The starting design is a 120-residue nanobody, modelled against a helical stretch of the exodeoxyribonuclease 7 small subunit from Cyanophyceae. Every structure and binding outcome described here is computed rather than measured.

Target sequence: MSPLPGHLMSNSEPYTDVTTLPADWRYEQTVAEIETIINQIEAGDLDLADVFEQFTQAVTYLQQCEAFLGDRQGQLDLLLEQLGDPSDLG

Starting nanobody: EVQLVESGGGLVQPGGSLTLSCAASGFTSNIIGMAWYRQAPGKKRELVAGVTEGGITMYMDSVKGRFTISRDNAKNSVYLQMNSLRAEDTAVYYCAAYVRPSPTILEKYWGQGTLVTVSS

Residues are numbered sequentially along each chain, not by an antibody scheme. One end of the interface is hydrophobic. From the binder's CDR2, Met58 lies against target Leu48, Val51, Phe52 and Phe55, Ile56 against target Phe55, and Thr52 against target Phe55, Thr56 and Val59. Binder Ala35 and Tyr98 also meet target Phe52, while the framework's Tyr37 and Leu47 cover target Ala49.

The rest is more polar. The backbone of binder Ile32, in CDR1, hydrogen-bonds to target Thr56, and binder Glu53 to target Thr60. In CDR3, Arg100 hydrogen-bonds to target Gln57 and Tyr61, and Lys108 forms a salt bridge with the target's own Glu53. This design is the first baseline. Each candidate is made from the current baseline and replaces it only if predicted to be better.

The G50A/Y98F candidate is predicted to leave the nanobody far less able to bind. In the baseline, binder Gly50 grazes target Phe52, and Tyr98 rests on target Phe52 and Glu53. The changes add a methyl and remove a hydroxyl. Crowding or lost polarity could be responsible, but no reliable pose emerges to tell them apart.

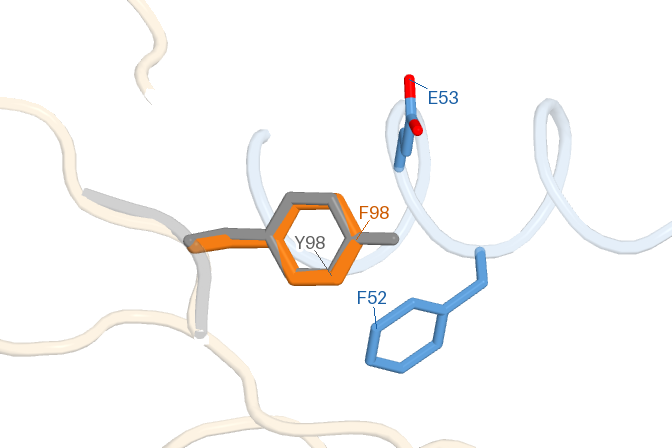
Y98F laid onto the baseline pose beside target Phe52 and Glu53, with the old side chain gray, the new one orange and target residues blue. The close-ups each come from a single predicted structure, whose polar contacts are dashed; the text counts only contacts that most of the models share.

With G50I/Y98H in place, the binder is expected to underperform the baseline by a wide margin. It cannot be placed with confidence either. Both candidates put a side chain on Gly50 and replace Tyr98, suggesting that at least one of these binder residues is hard to alter beside target Phe52.

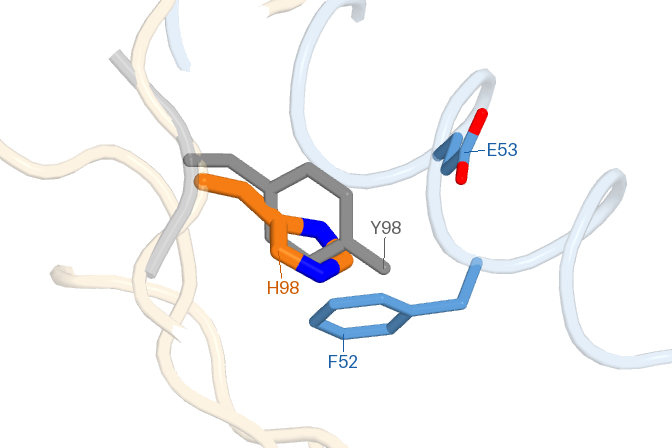
Y98H overlaid on the baseline pose, with target Phe52 and Glu53.

G33H/V51F is likely to be very detrimental to binding, relative to the baseline. Binder Gly33 only brushes target Phe52 and Thr56, and binder Val51 just reaches that same phenylalanine. Light contact need not mean spare room, and the new rings may not fit, though the resulting pose is too uncertain to confirm this.

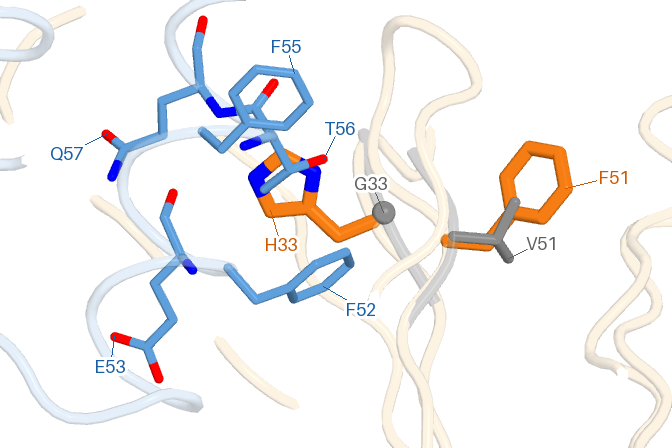
G33H/V51F laid onto the baseline pose near target Phe52, Phe55 and Thr56.

The F27L/G33L candidate is predicted to be much less able to bind. Binder Phe27 has no lasting target contact, though it may support CDR1. The candidate has no dependable pose, but another failure with a large residue at binder position 33 hints that space there is limited.

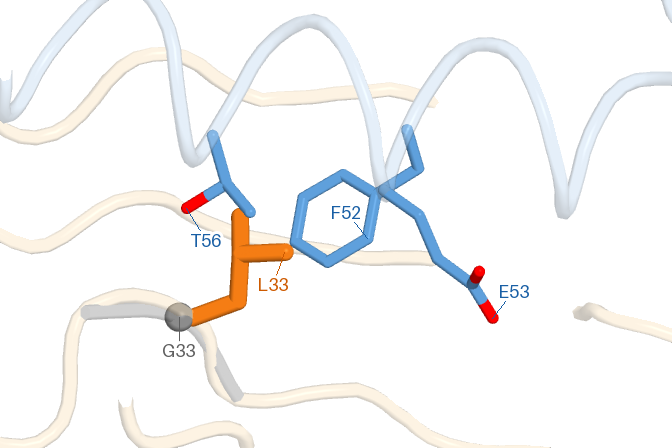
G33L overlaid on the baseline pose, with target Phe52, Glu53 and Thr56.

With N30M/M58Y, predicted binding falls far below the baseline. Binder Asn30 only skims target Leu8, whereas Met58 fits among the target's Leu48, Val51, Phe52 and Phe55. A rigid tyrosine may follow that uneven hydrophobic surface less well than flexible methionine, but the new placement is unresolved and neither change is tested alone.

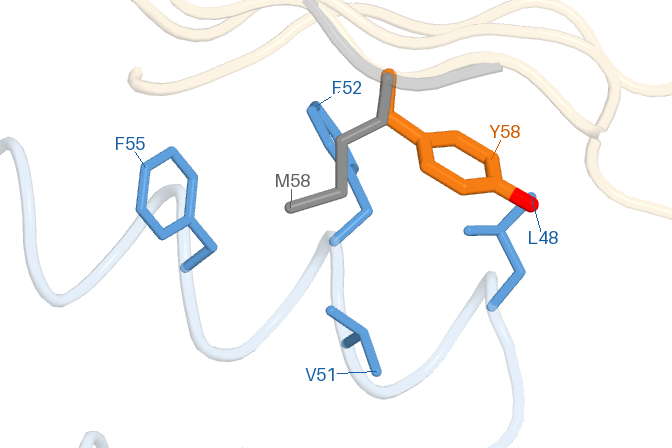
M58Y laid onto the baseline pose among target Leu48, Val51, Phe52 and Phe55.

I56F/M58L is expected to be detrimental to binding. Both original binder residues touch target Phe55, and both replacements remain hydrophobic. The difficulty may therefore be shape, such as leucine's branching and shorter reach, although there is no trustworthy pose to check.

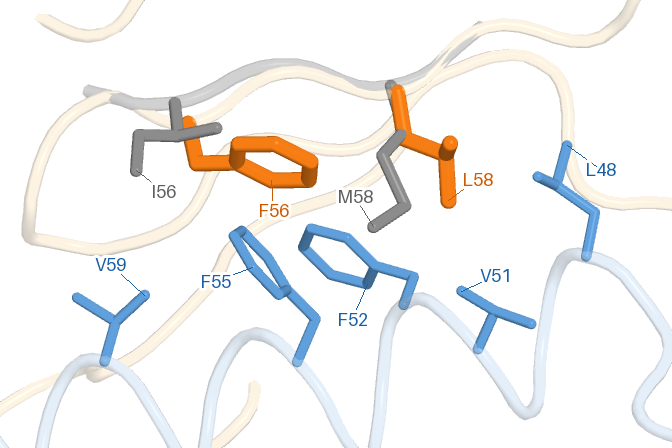
I56F/M58L overlaid on the baseline pose, with target Leu48, Val51, Phe52 and Phe55.

The G33A/I56F/L106K candidate is modelled as less able to bind. It adds a methyl near target Phe52, puts a ring beside target Phe55, and swaps the leucine lying on target Gln57 for a charged residue. Its position on the target is uncertain, so the loss cannot be assigned to any one change.

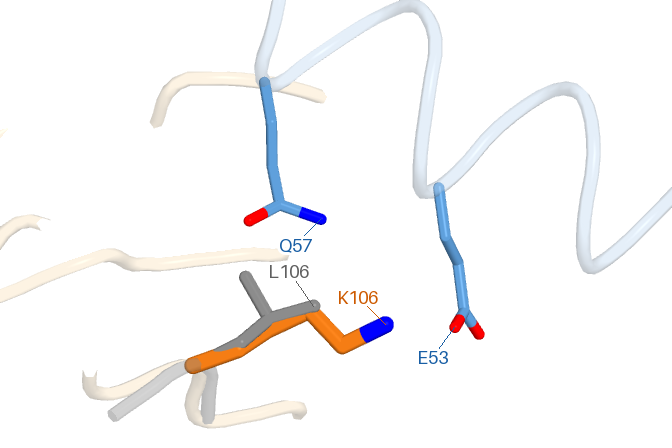
L106K laid onto the baseline pose near target Glu53 and Gln57.

With T52W/G54T in place, the binder is predicted to underperform the baseline. Binder Thr52 already sits against target Phe55, Thr56 and Val59, and Gly54 grazes target Gln63. Tryptophan may be too large, or losing glycine may strain the CDR2 turn; no convincing pose settles the matter.

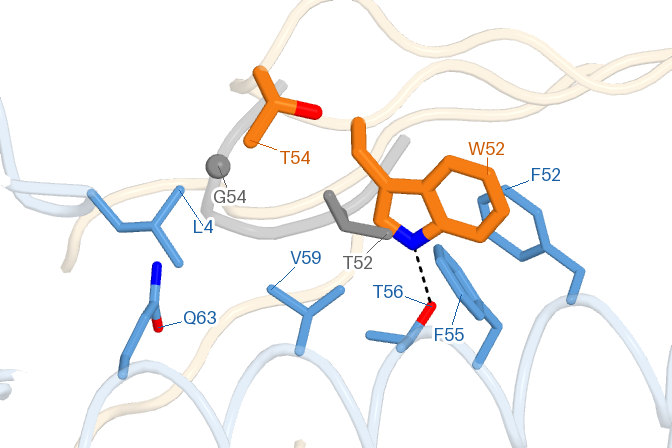
T52W/G54T with target Phe55, Thr56, Val59 and Gln63.

I32V/T52V is predicted to benefit binding, and it becomes the baseline. At binder position 52, valine keeps threonine's size but trades its hydroxyl for a methyl, and now meets target Phe52, Phe55 and Val59. That plausibly suits such nonpolar neighbours, although the two changes cannot be separated. Binder Val32 lies against target Thr56 and Thr60, giving up isoleucine's backbone hydrogen bond and its contact with target Gln57. As the pose shifts, binder Arg100 takes over from binder Glu53 in hydrogen-bonding to target Thr60, and Leu106 leaves target Gln57.

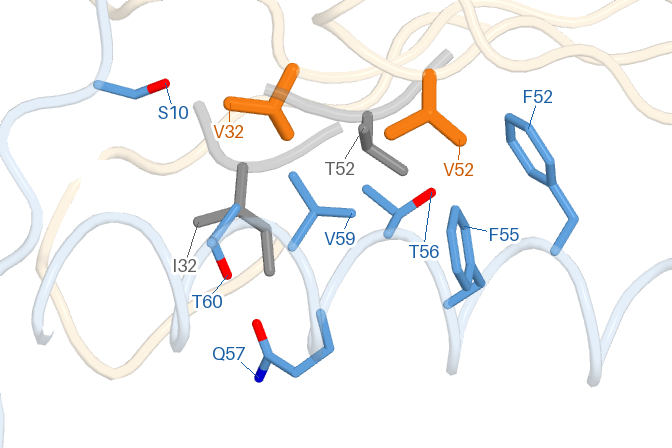
I32V/T52V with target Phe52, Phe55, Thr56, Val59 and Thr60.

The A35L/T104A/L106F candidate is expected to be far less able to bind than this new baseline. Binder Ala35 touches target Phe52, Leu106 now rests on target Thr56, and Thr104 has no consistent partner. Enlarging residues already in contact may overfill the interface, though the candidate yields no reliable pose.

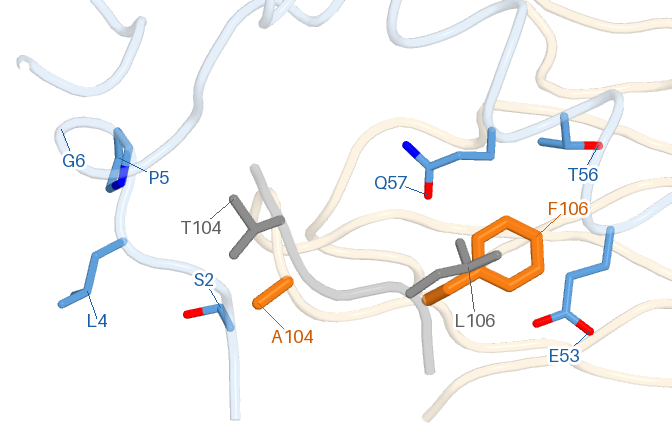
L106F and T104A, with target residues including Glu53, Thr56 and Gln57.

With I56R/P103L, the binder is computed to underperform the baseline. Its Arg56 still lies on target Phe55, but brings a charge to a hydrophobic patch. Leu103 reaches target Pro22, Trp25 and Tyr61, losing proline's backbone hydrogen bond to target Gln64. The nanobody shifts, separating its Val32 from target Thr60 and its Val52 from target Val59, and breaking Arg100's hydrogen bond to target Thr60. These losses may outweigh the new packing.

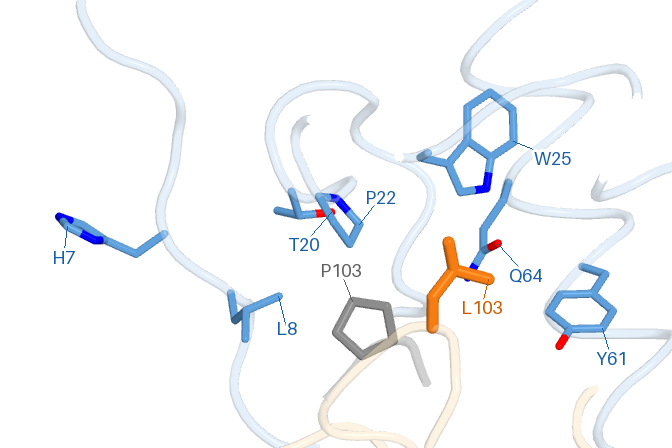
P103L with target Pro22, Trp25, Tyr61 and Gln64.

V32S/P103L is likely, relative to the baseline, to harm binding. Binder Ser32 hardly reaches target Thr56 and Thr60, which valine covers, and Leu103 touches target Gln64 without the backbone hydrogen bond. In the altered pose, binder Tyr98 also loses a hydrogen bond to target Glu53. Serine may be too small and polar to stand in for valine.

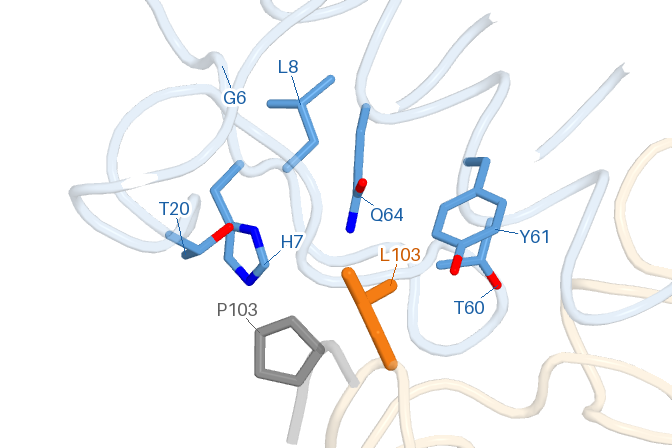
P103L with target Thr20, Thr60, Tyr61 and Gln64.

The Y59L/L106Y candidate is predicted to bind less well. Binder position 59 only brushes target Leu48 with either residue. Tyr106 replaces leucine's packing on target Thr56 with a hydrogen bond and leans on target Gln57, but the pose moves and binder Val32 loses target Thr56. The new hydrogen bond may not repay the displaced packing.

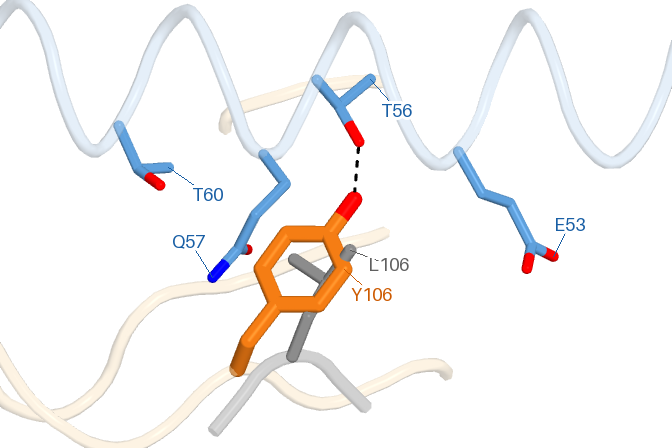
L106Y with target Glu53, Thr56, Gln57 and Thr60.

With P103L/L106K in place, the binder is expected to fall short of the baseline. Its Leu103 keeps the backbone hydrogen bond to target Gln64, Lys106 trades packing on target Thr56 for a hydrogen bond to target Gln57, and Thr104 gains target Pro22. However, the shift pulls binder Val32 off target Thr60 and Val52 off target Val59, again suggesting that the valines' packing matters.

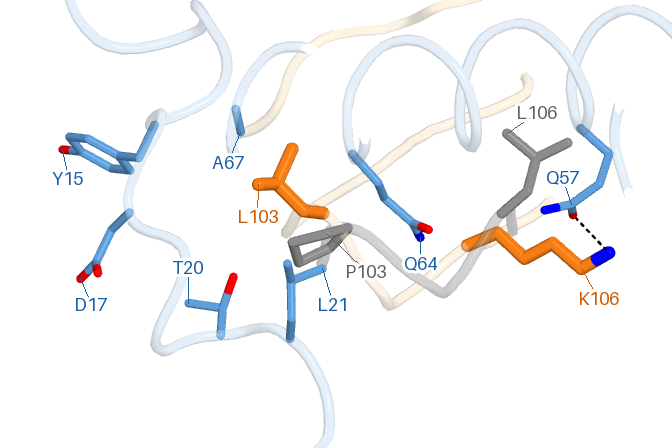
P103L/L106K, with the baseline binder laid onto the new pose, near target Thr20, Leu21, Gln57 and Gln64.

N30S/V32I/S102Y is predicted to be about neutral for binding, so the baseline stays. Binder Ser30 loses a faint contact with target Tyr15, and Ile32 keeps target Thr56 but not Thr60. Tyr102, replacing a serine with no steady partner, skims the target loop at Thr20, Leu21 and Pro22. Small gains and losses may cancel in the shifted pose.

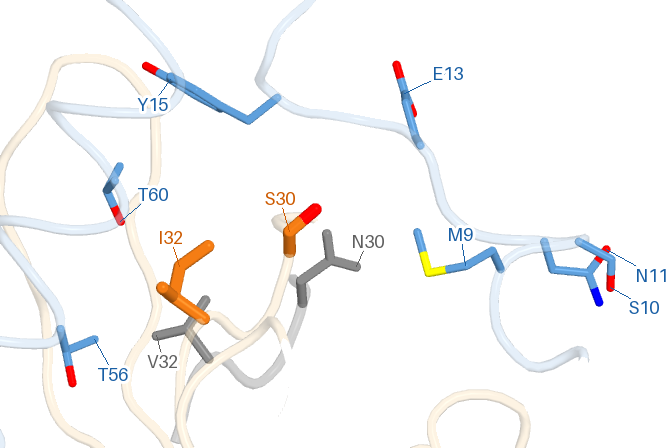
V32I and N30S, with target residues including Tyr15, Thr56 and Thr60.

The S102T/P103L candidate is modelled as better able to bind, and both changes are carried forward. Binder Leu103 retains the backbone hydrogen bond to target Gln64 while its side chain settles against target Thr20, Leu21 and Ala67. With the accompanying shift, binder Val32 moves from target Thr60 to Val59, and Arg100's hydrogen bond moves from target Thr60 to Gln63. Binder Tyr98 gains target Thr56, while Tyr37 leaves target Ala49.

P103L also appears in three losing candidates, so its company evidently matters. Binder Thr102 makes no lasting target contact. It may help shape CDR3, or the earlier partner changes may simply have masked a useful leucine.

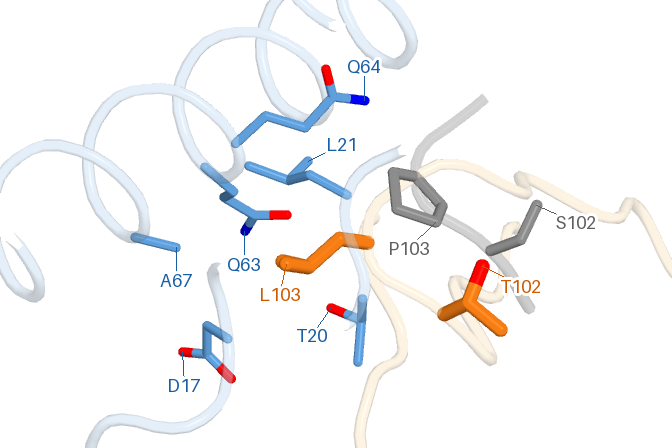
S102T/P103L, with the previous binder laid onto the new pose, near target Thr20, Leu21, Gln64 and Ala67.

With G33A/R100L/P101I in place, the binder is predicted to outperform the baseline, and replaces it. Its Ala33 packs against target Phe52 and Thr56, where glycine has no steady contact. Leu100 keeps arginine's packing on target Thr60 without the hydrogen bond to target Gln63, which binder Asn30 now engages. Ile101 just reaches target Val18, Val32 regains target Thr60, and Leu106 moves from target Thr56 to Thr60. Alanine may fill a gap too small for histidine or leucine, but it cannot take sole credit, particularly as G33A also features in an earlier loss.

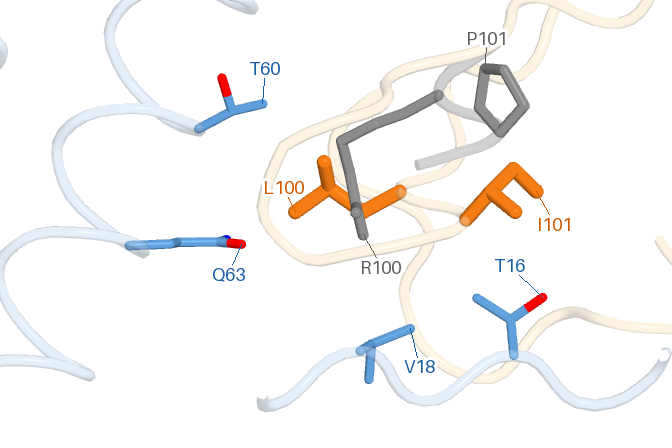
R100L and P101I, with target Val18, Thr60 and Gln63.

I56F/L100R is likely to be about neutral for binding, and is not kept. Binder Phe56 rests on target Phe55 as isoleucine does. Arg100 gives up leucine's packing on target Thr60 and hydrogen-bonds to target Gln63, while binder Asn30 loses its bond to that residue. This looks like an even exchange, and suggests that leucine at position 100 is not essential.

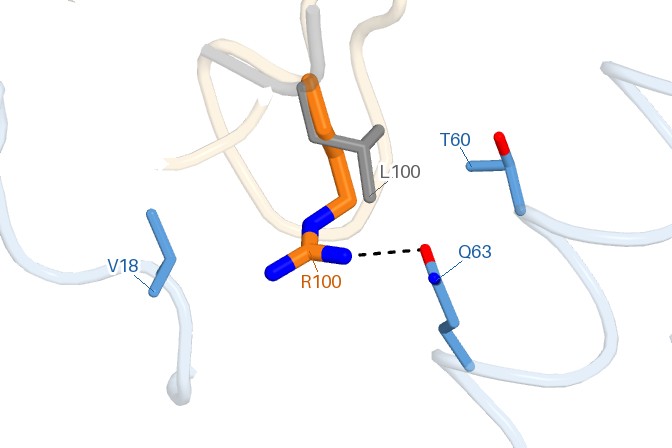
L100R with target Val18, Thr60 and Gln63.

The best design overall carries I32V/G33A/T52V/R100L/P101I/S102T/P103L. It is predicted to bind far better than the starting nanobody, with moderate confidence in the modelled interface.

Final nanobody: EVQLVESGGGLVQPGGSLTLSCAASGFTSNIVAMAWYRQAPGKKRELVAGVVEGGITMYMDSVKGRFTISRDNAKNSVYLQMNSLRAEDTAVYYCAAYVLITLTILEKYWGQGTLVTVSS

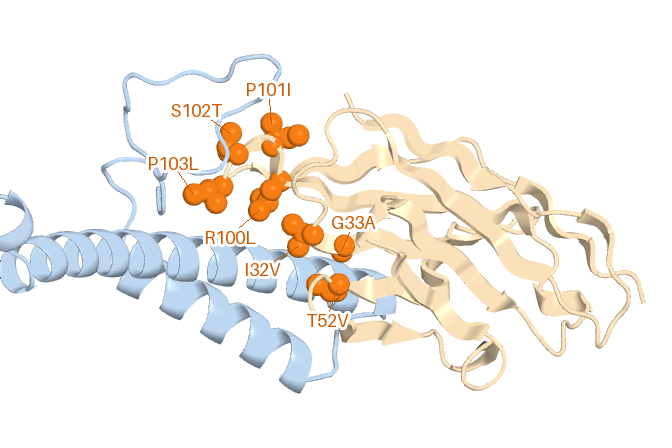
The whole final complex, with the target pale blue, the binder pale orange and side chains that differ from the start as orange spheres.

The predictions favor a close hydrophobic fit around the target's Phe52, Phe55 and Val59. On the binder, that means alanine at 33 and 35, valine at 32 and 52, isoleucine or perhaps phenylalanine at 56, and keeping Leu47 and Met58. They also favor polar partners beside this patch: binder Tyr37, Tyr98 and Lys108 for target Glu53, and binder Asn30 and Glu53 for target Gln63. In CDR3, leucines at 100 and 106 cover target Thr60, though arginine appears acceptable at 100. Binder Leu103, accompanied by Thr102, extends the interface onto the target loop from Val18 to Leu21 while preserving the backbone hydrogen bond to target Gln64.

Because every candidate combines changes, the cautions are inferences. The predictions disfavor bulky residues at binder positions 33, 35 and 52, serine at 32, arginine at 56, and the combinations tried that replace Gly50, Met58, Tyr98 or Leu106. They tend to reward modest adjustments that keep the nanobody seated on the target helix, and to penalize new contacts that come at the expense of that central packing.